# Mutating a nanobody against a bacterial DUF3343 domain-containing protein

Target, the DUF3343 domain-containing protein: MVNDQDYVAIFHSIHRVLRAEQLLKQRQVAFLLIPVPRKLTSDCGLALRIAPANLAAVFAELAGAGLLPPELYQLRGGEYVALDPEALAPSAGTT

Starting nanobody, numbered sequentially along the chain: QVQLQESGGGSVQPGGSLTLSCAASGYIFSIFAMGWFRQAPGKENEGVAAISHDGSSTTYADSVKGRFTISRDNAKDTVYLRMNSLKPEDTAIYYCASDPYQDWGRGPPQYWGQGTQVTVSS

In silico complex, binder last:
Amino acid sequence: MVNDQDYVAIFHSIHRVLRAEQLLKQRQVAFLLIPVPRKLTSDCGLALRIAPANLAAVFAELAGAGLLPPELYQLRGGEYVALDPEALAPSAGTT
Amino acid sequence: QVQLQESGGGSVQPGGSLTLSCAASGYIFSIFAMGWFRQAPGKENEGVAAISHDGSSTTYADSVKGRFTISRDNAKDTVYLRMNSLKPEDTAIYYCASDPYQDWGRGPPQYWGQGTQVTVSS
């Protein structure tokens, strides 16, 4: 279901996760729509599973669309490690 | 703010070697693809080498295959270009670049360095 080193992005809104899915499909960025892993929440819902190779591209697209997930985790050795979603979409800072 | 800073350029004789470094800051380097580009006087910018976020995939321009090696150290947020058997045709400004797409297929690289001069002359 979630492979080691994969990422899970949680949106807390079915509307937002489905909009994220639509955007990523349109941009041809690979991901999977999965049920939120029970280790991360008791609530039912959907999340995006993202392979490491696609993480930067996913966040570049989501940031540009105002769809950053509020929570991001990486599966490492059977445990989910929380990450700061805003750190993955830094501003370019170019003038 | 994302910064890419190249170093290691200089002048060498044909057949010589140089290693370029590019230090990255201001973002999570380990999830981005990295690459080296170069621009010789009067020529268009060309891709030289690229490396995936985890270092598992590398690609090279035909003109540098077997002579150049790209590598990265995600613990040091640094990408390297080891250049051996240098030729006068390798004279150029070399640029470090970074992109969120591992295939670079969405247009120009997202982030660019300032460039470092490599001169190969007899």

All structures and effects described here were computed, and none was measured by experiment.

## 1. Gly26Glu

Gly26, in the nanobody's CDR1, only grazed the target's Pro90. Replacing it with glutamate was predicted to weaken binding greatly, so the starting design remained the parent sequence. The mutant had no reliable pose. Glycine permits backbone angles that other residues resist, which this loop may have needed.

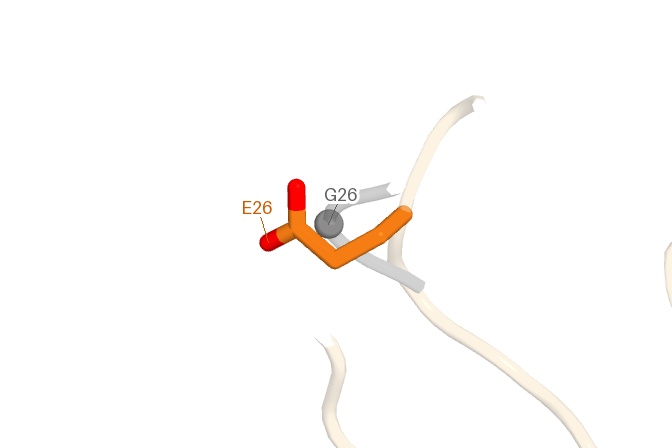
Gly26Glu overlaid on the parent's pose, with the old side chain gray and the new one orange; target residues, blue in these close-ups, are too distant to appear. In every panel, a dashed line is a polar contact in that particular model; some don't hold up in repeat predictions, and the text doesn't count them.

## 2. Phe32Lys

Phe32 in CDR1 rested against the target's Ala56. With lysine there, predicted affinity fell sharply. No convincing complex emerged, perhaps because a flexible, charged side chain was a poor cover for alanine's methyl group.

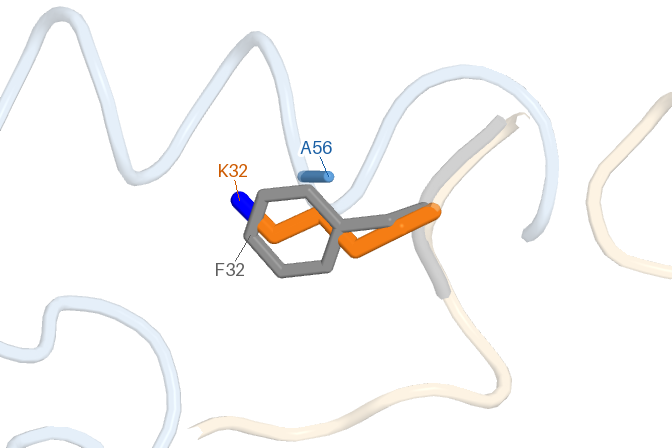
Phe32Lys overlaid on the parent's pose, beside target Ala56.

## 3. Pro100Ile

Pro100 in CDR3 lay against target Ala56 and Ala60, and its backbone hydrogen-bonded to that of target Ala57. Isoleucine was predicted to diminish binding severely, and the binding mode became uncertain. Proline's rigid ring probably held the loop in shape against this helix.

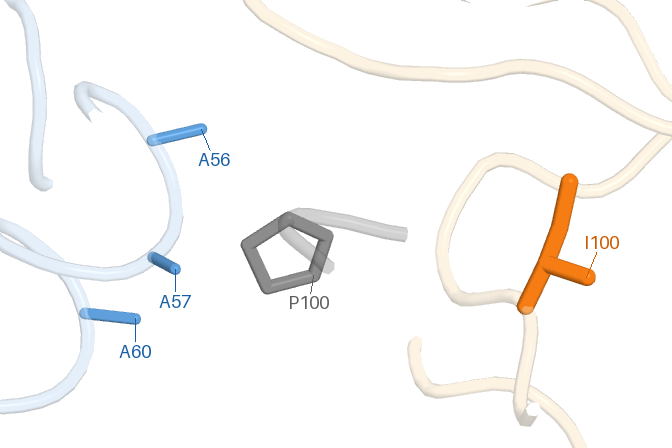
Pro100Ile overlaid on the parent's pose, with target Ala56, Ala57 and Ala60.

## 4. Asp99Ser/Gln102Asn/Gln110Ala

Of these CDR3 residues, Gln102 brushed target Ala53, while Asp99 and Gln110 made no lasting contact. Predicted affinity was far lower for the triple mutant, which could not be placed with confidence. Such sparse contacts did not explain the loss, and no single mutation could be blamed.

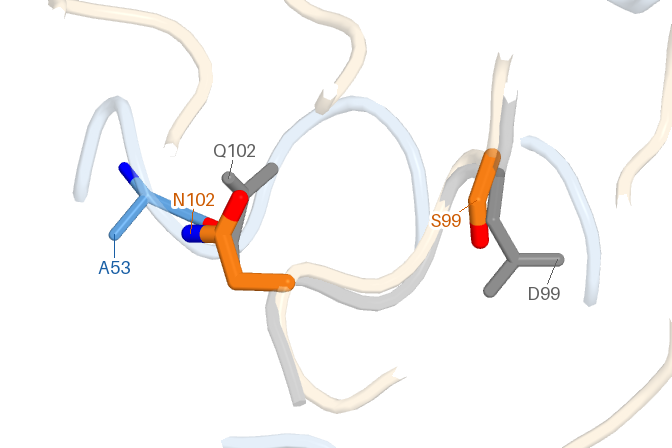
Gln102Asn and Asp99Ser, with target Ala53.

## 5. Phe32Tyr

This mutation added a hydroxyl to the CDR1 ring that covered target Ala56. Predicted affinity rose, and the mutant became the parent sequence.

Tyr32 kept the Ala56 contact. Elsewhere, the nanobody's Tyr111 gained a hydrogen bond to the backbone of target Ser91 and left target Ala92, while the nanobody's Val2 and Tyr27 lost contact with target Pro90. The benefit may have come from this rearrangement, since the hydroxyl had no evident target partner.

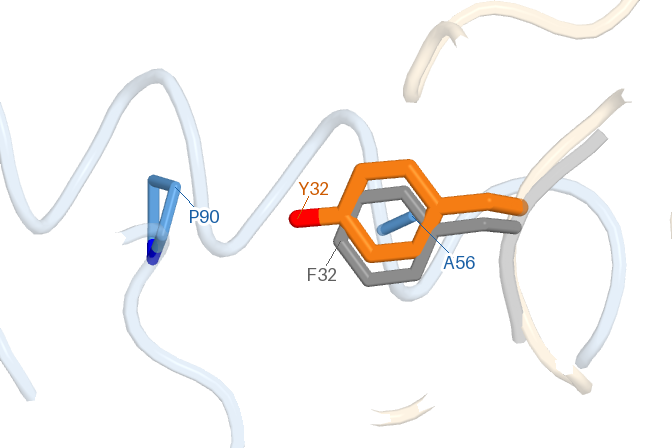
Phe32Tyr, with target Ala56 and Pro90.

## 6. Tyr101Ile

Tyr101 in CDR3 touched target Val29, Ala57 and Glu61, and hydrogen-bonded to that glutamate. The change to isoleucine was predicted to weaken binding drastically, leaving no dependable pose. Isoleucine lacks both the reach and the hydroxyl that probably let tyrosine join nonpolar packing to a polar bond.

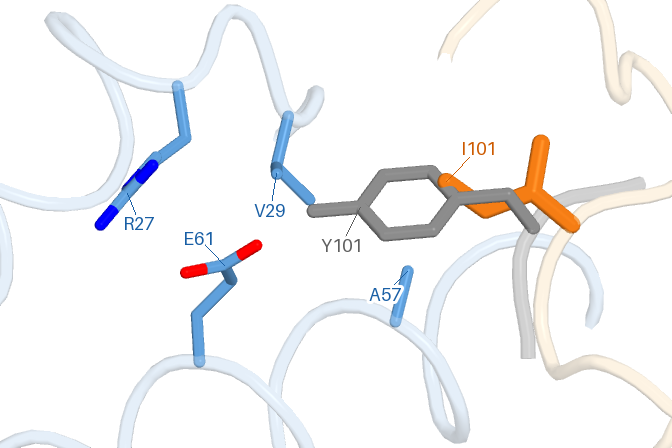
Tyr101Ile overlaid on the parent's pose, with target Arg27, Val29, Ala57 and Glu61.

## 7. Gln102Glu

In the parent sequence, Gln102 of CDR3 now sat against target Ala53. Glutamate brought a steep fall in predicted affinity, and the complex was poorly defined. The two side chains are nearly the same shape, so the likely cost was a negative charge beside a nonpolar surface.

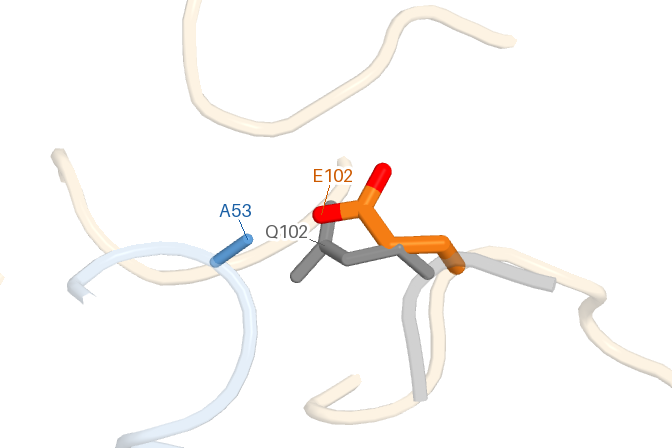
Gln102Glu beside target Ala53.

## 8. Arg106Lys

Arg106 in CDR3 hydrogen-bonded to the backbone of target Arg27 and Gln28. Predicted affinity was much lower with lysine, and no trustworthy pose was found. Positive charge alone was apparently insufficient: arginine's broad guanidinium group can bridge neighboring carbonyls more readily than a single amine can.

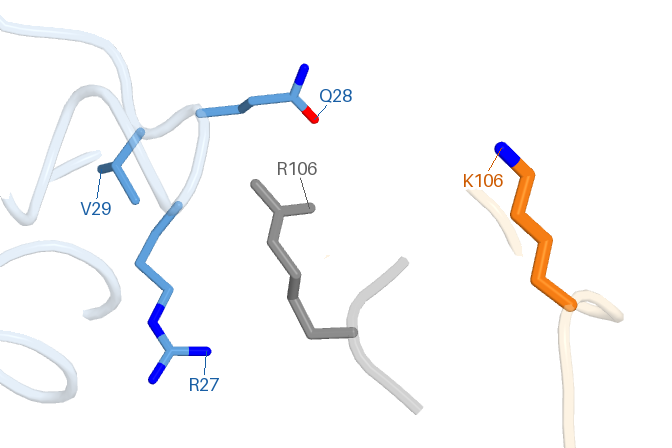
Arg106Lys overlaid on the parent's pose, with target Arg27, Gln28 and Val29.

## 9. His53Phe

The nanobody's His53, in CDR2, leaned on target Pro52 and Ala53. Phenylalanine was predicted to strengthen binding and joined Tyr32 in the parent sequence. It touched the same residues, so the gain probably came from a less polar ring, better matched to proline and alanine.

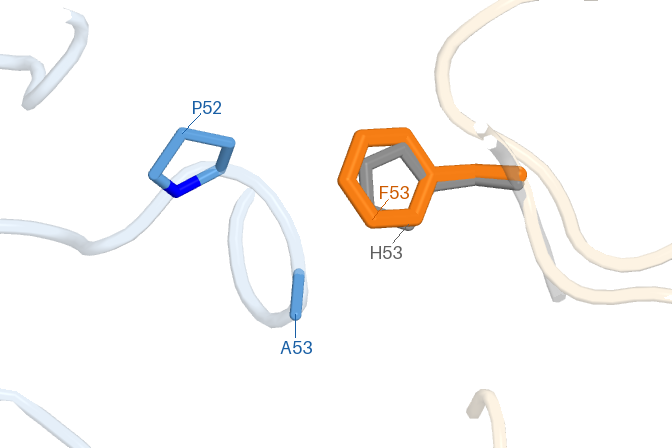
His53Phe, with target Pro52 and Ala53.

## 10. Ile31Met/Phe53Trp/Tyr111Leu

Ile31 in CDR1 contacted target Leu55, Ala56 and Leu88. Phe53 in CDR2 covered target Pro52 and Ala53, and Tyr111 in CDR3 lay against target Gly93. Together, the mutations were predicted to diminish binding greatly, and the pose became unreliable. All three new side chains were hydrophobic, suggesting that shape also mattered, though their effects could not be separated.

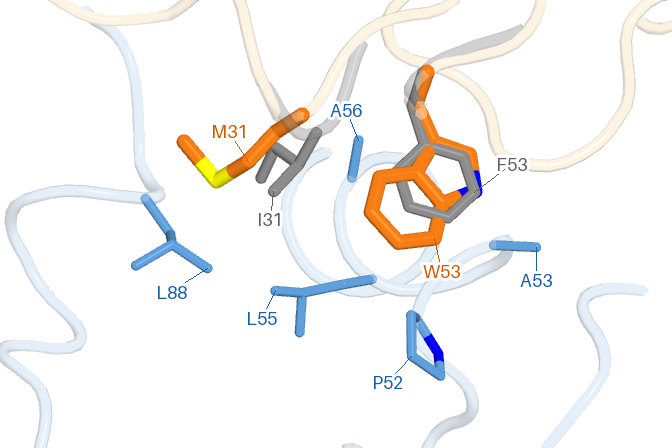
Ile31Met and Phe53Trp overlaid on the parent's pose, with target Pro52, Ala53, Leu55, Ala56 and Leu88.

## 11. Ile28Leu/Gln102Val/Arg106Thr

Ile28 in CDR1 touched target Ala87. In CDR3, Gln102 met target Ala53, and Arg106 bonded to the backbone of target Arg27 and Gln28. Predicted affinity fell a long way, with no credible complex. Threonine was probably too short to replace arginine's bonds, but the other mutations may have contributed.

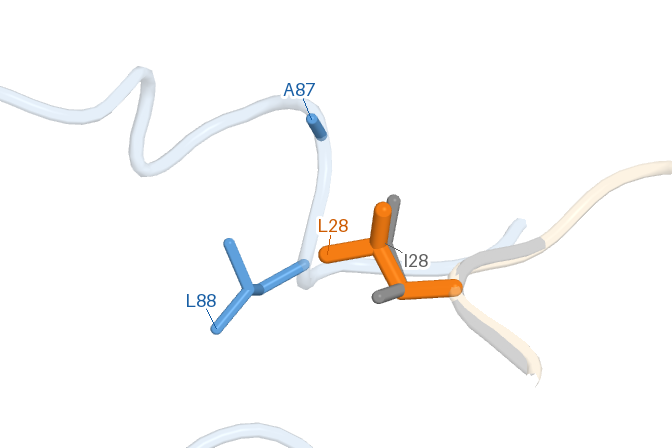
Ile28Leu overlaid on the parent's pose, with target Ala87 and Leu88.

## 12. Ile28Val/Pro108Lys/Gln110Met

Ile28 in CDR1 rested on target Ala87. In CDR3, Pro108 had no persistent contact and Gln110 just reached target Ala60. This combination was predicted to boost binding, and all three mutations entered the parent sequence.

Val28 now lay against target Leu88 and Met110 against target Pro90, while Lys108 still made no lasting contact. The new nonpolar pairings could account for the gain, although no mutation was tested alone.

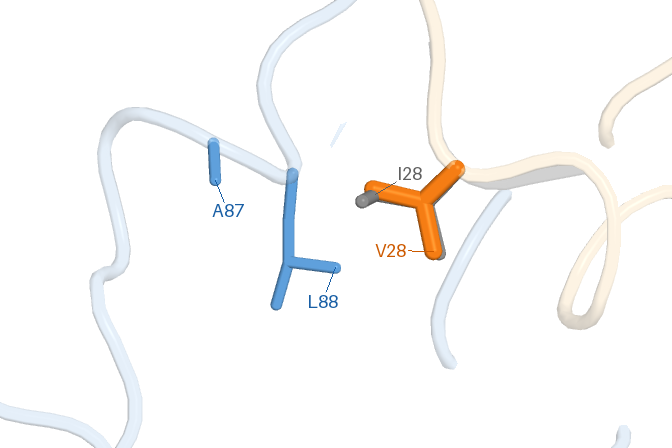
Ile28Val, with target Ala87 and Leu88.

## 13. Tyr101Trp

Tyr101 still sat among target Val29, Ala57 and Glu61, hydrogen-bonding to the last. With tryptophan, predicted affinity was far lower and the nanobody's placement uncertain. As with isoleucine, the hydroxyl was gone, and a larger ring apparently could not make up for it.

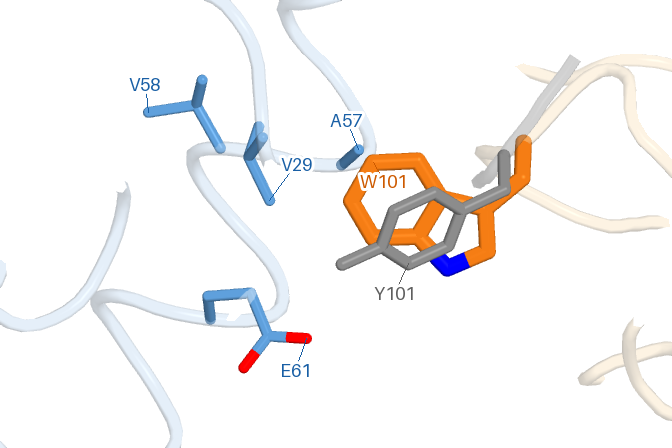
Tyr101Trp overlaid on the parent's pose, with target Val29, Ala57, Val58 and Glu61.

## 14. Ile31Tyr

Ile31 in CDR1 was tucked against target Leu55 and Ala56. Tyrosine was predicted to weaken binding substantially.

Tyr31 reached target Tyr7, Leu55 and Leu88 but left Ala56. The nanobody's Val2 and Tyr27 regained target Pro90, and Val28 picked up target Ala87. However, Met110 lost target Pro90, and Tyr111 lost a hydrogen bond to the backbone of target Ser91. The bulky ring may have improved CDR1's reach at the expense of CDR3's fit.

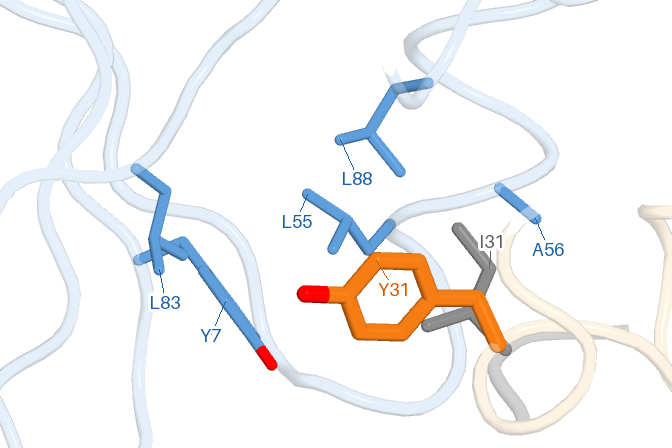
Ile31Tyr, with target Tyr7, Leu55, Ala56, Leu83 and Leu88.

## 15. Phe53Ile

Phe53 in CDR2 spanned target Pro52 and Ala53. Predicted affinity fell markedly with isoleucine. The new side chain touched only Pro52, suggesting that a branched aliphatic group could not cover the patch as a flat ring did.

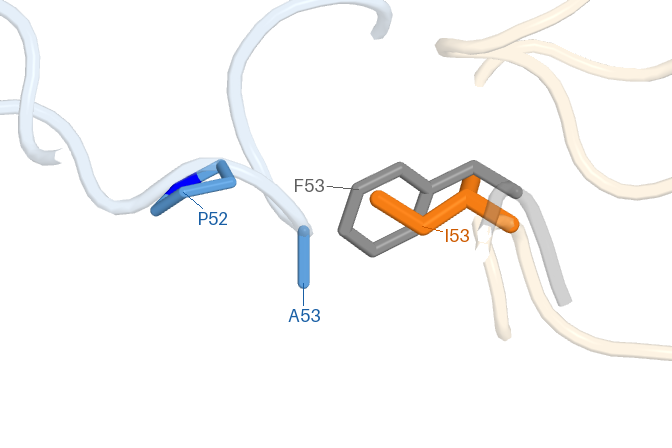
Phe53Ile, with target Pro52 and Ala53.

## 16. Tyr32Arg

Tyr32 in CDR1 lay over target Ala56. Arginine was predicted to diminish binding sharply and gave no well-defined pose. Like lysine earlier, it replaced a ring with a positive charge, which probably did not suit this nonpolar spot.

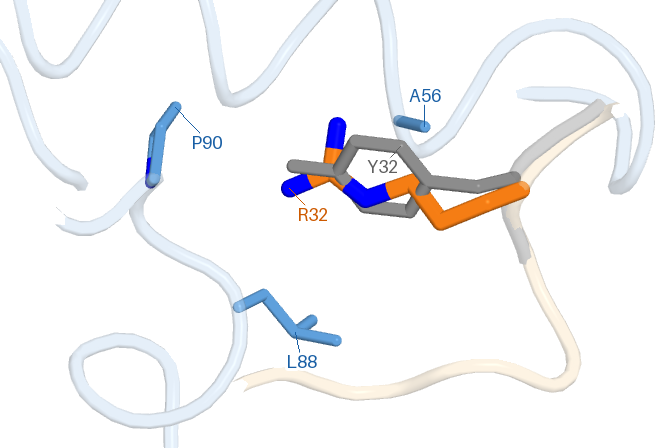
Tyr32Arg overlaid on the parent's pose, with target Ala56, Leu88 and Pro90.

## 17. Val28Thr/Tyr32Phe/Phe53His

The nanobody's Val28 touched target Leu88, Tyr32 touched target Ala56, and Phe53 touched target Pro52 and Ala53. For this mutant, predicted affinity was much lower.

The pose shifted. Thr28 kept target Leu88 and hydrogen-bonded to the backbone of target Ala87, Phe32 kept target Ala56, and His53 retained only target Ala53. Undoing two earlier gains probably outweighed the new bond, though threonine's own effect remained unknown.

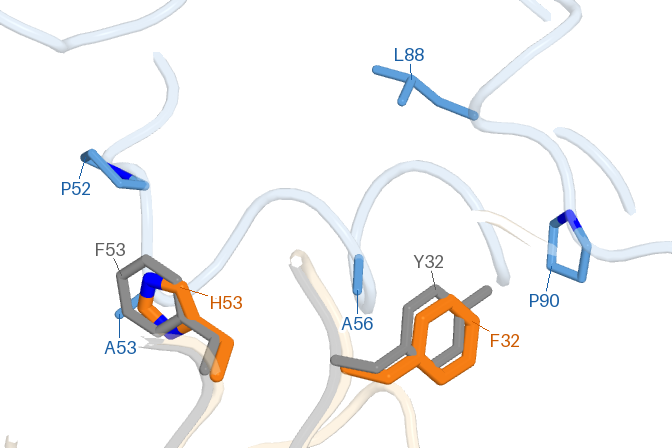
Phe53His and Tyr32Phe, with target Pro52, Ala53, Ala56, Leu88 and Pro90.

## 18. Phe53Leu

Leucine replaced the CDR2 ring that lay across target Pro52 and Ala53. Predicted affinity fell, though less than with isoleucine, and the parent sequence stayed unchanged. Leu53 held only target Ala53. Each aliphatic replacement thus covered a different half of the patch, which likely explains phenylalanine's advantage.

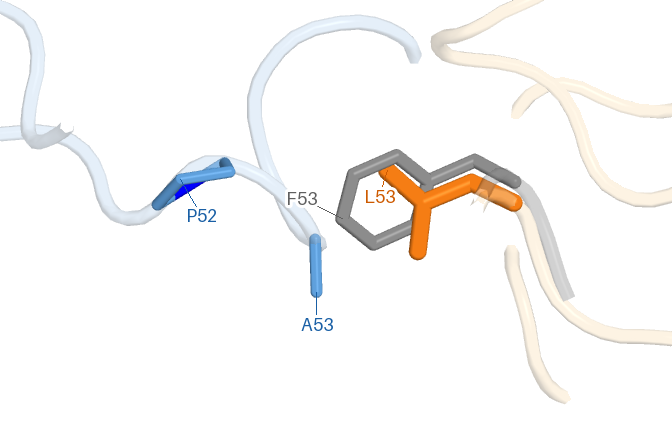
Phe53Leu, with target Pro52 and Ala53.

## The resulting design

The best design was mutant 12, carrying Ile28Val/Phe32Tyr/His53Phe/Pro108Lys/Gln110Met. Its predicted affinity was far higher than that of the starting nanobody, and its interface was modelled with confidence.

Final sequence: QVQLQESGGGSVQPGGSLTLSCAASGYVFSIYAMGWFRQAPGKENEGVAAISFDGSSTTYADSVKGRFTISRDNAKDTVYLRMNSLKPEDTAIYYCASDPYQDWGRGKPMYWGQGTQVTVSS

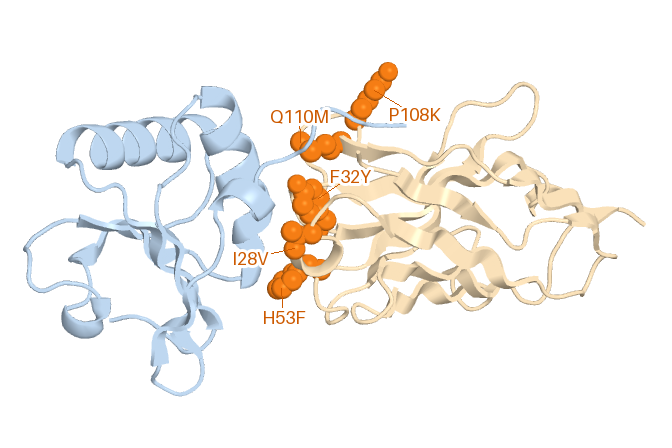
The whole final complex, with the target pale blue, the nanobody pale orange and the side chains that differ from the start as orange spheres.

## What this target wants from a binder

The predictions favored close nonpolar packing on the target's alanine-rich surface from Pro52 to Ala60. On the nanobody, this meant a hydrophobic ring at Phe53, a compact aliphatic side chain at Ile31, an aromatic one at Tyr32 and a rigid Pro100, with neutral Gln102 beside target Ala53. Val28 and Met110 added nonpolar contacts with target Leu88 and Pro90, though they were favored only as part of a combination.

Hydrogen bonds completed the modelled interface: Tyr101 to target Glu61, Pro100 to the backbone of target Ala57, Arg106 to that of target Arg27 and Gln28, and Tyr111 to that of target Ser91.

The predictions argued against positive charge at nanobody position 32, glutamate at 26 or 102, a bulky ring at 31, and aliphatic or more polar residues at 53. They also favored leaving Pro100, Tyr101 and Arg106 alone, since even chemically similar replacements greatly lowered predicted affinity.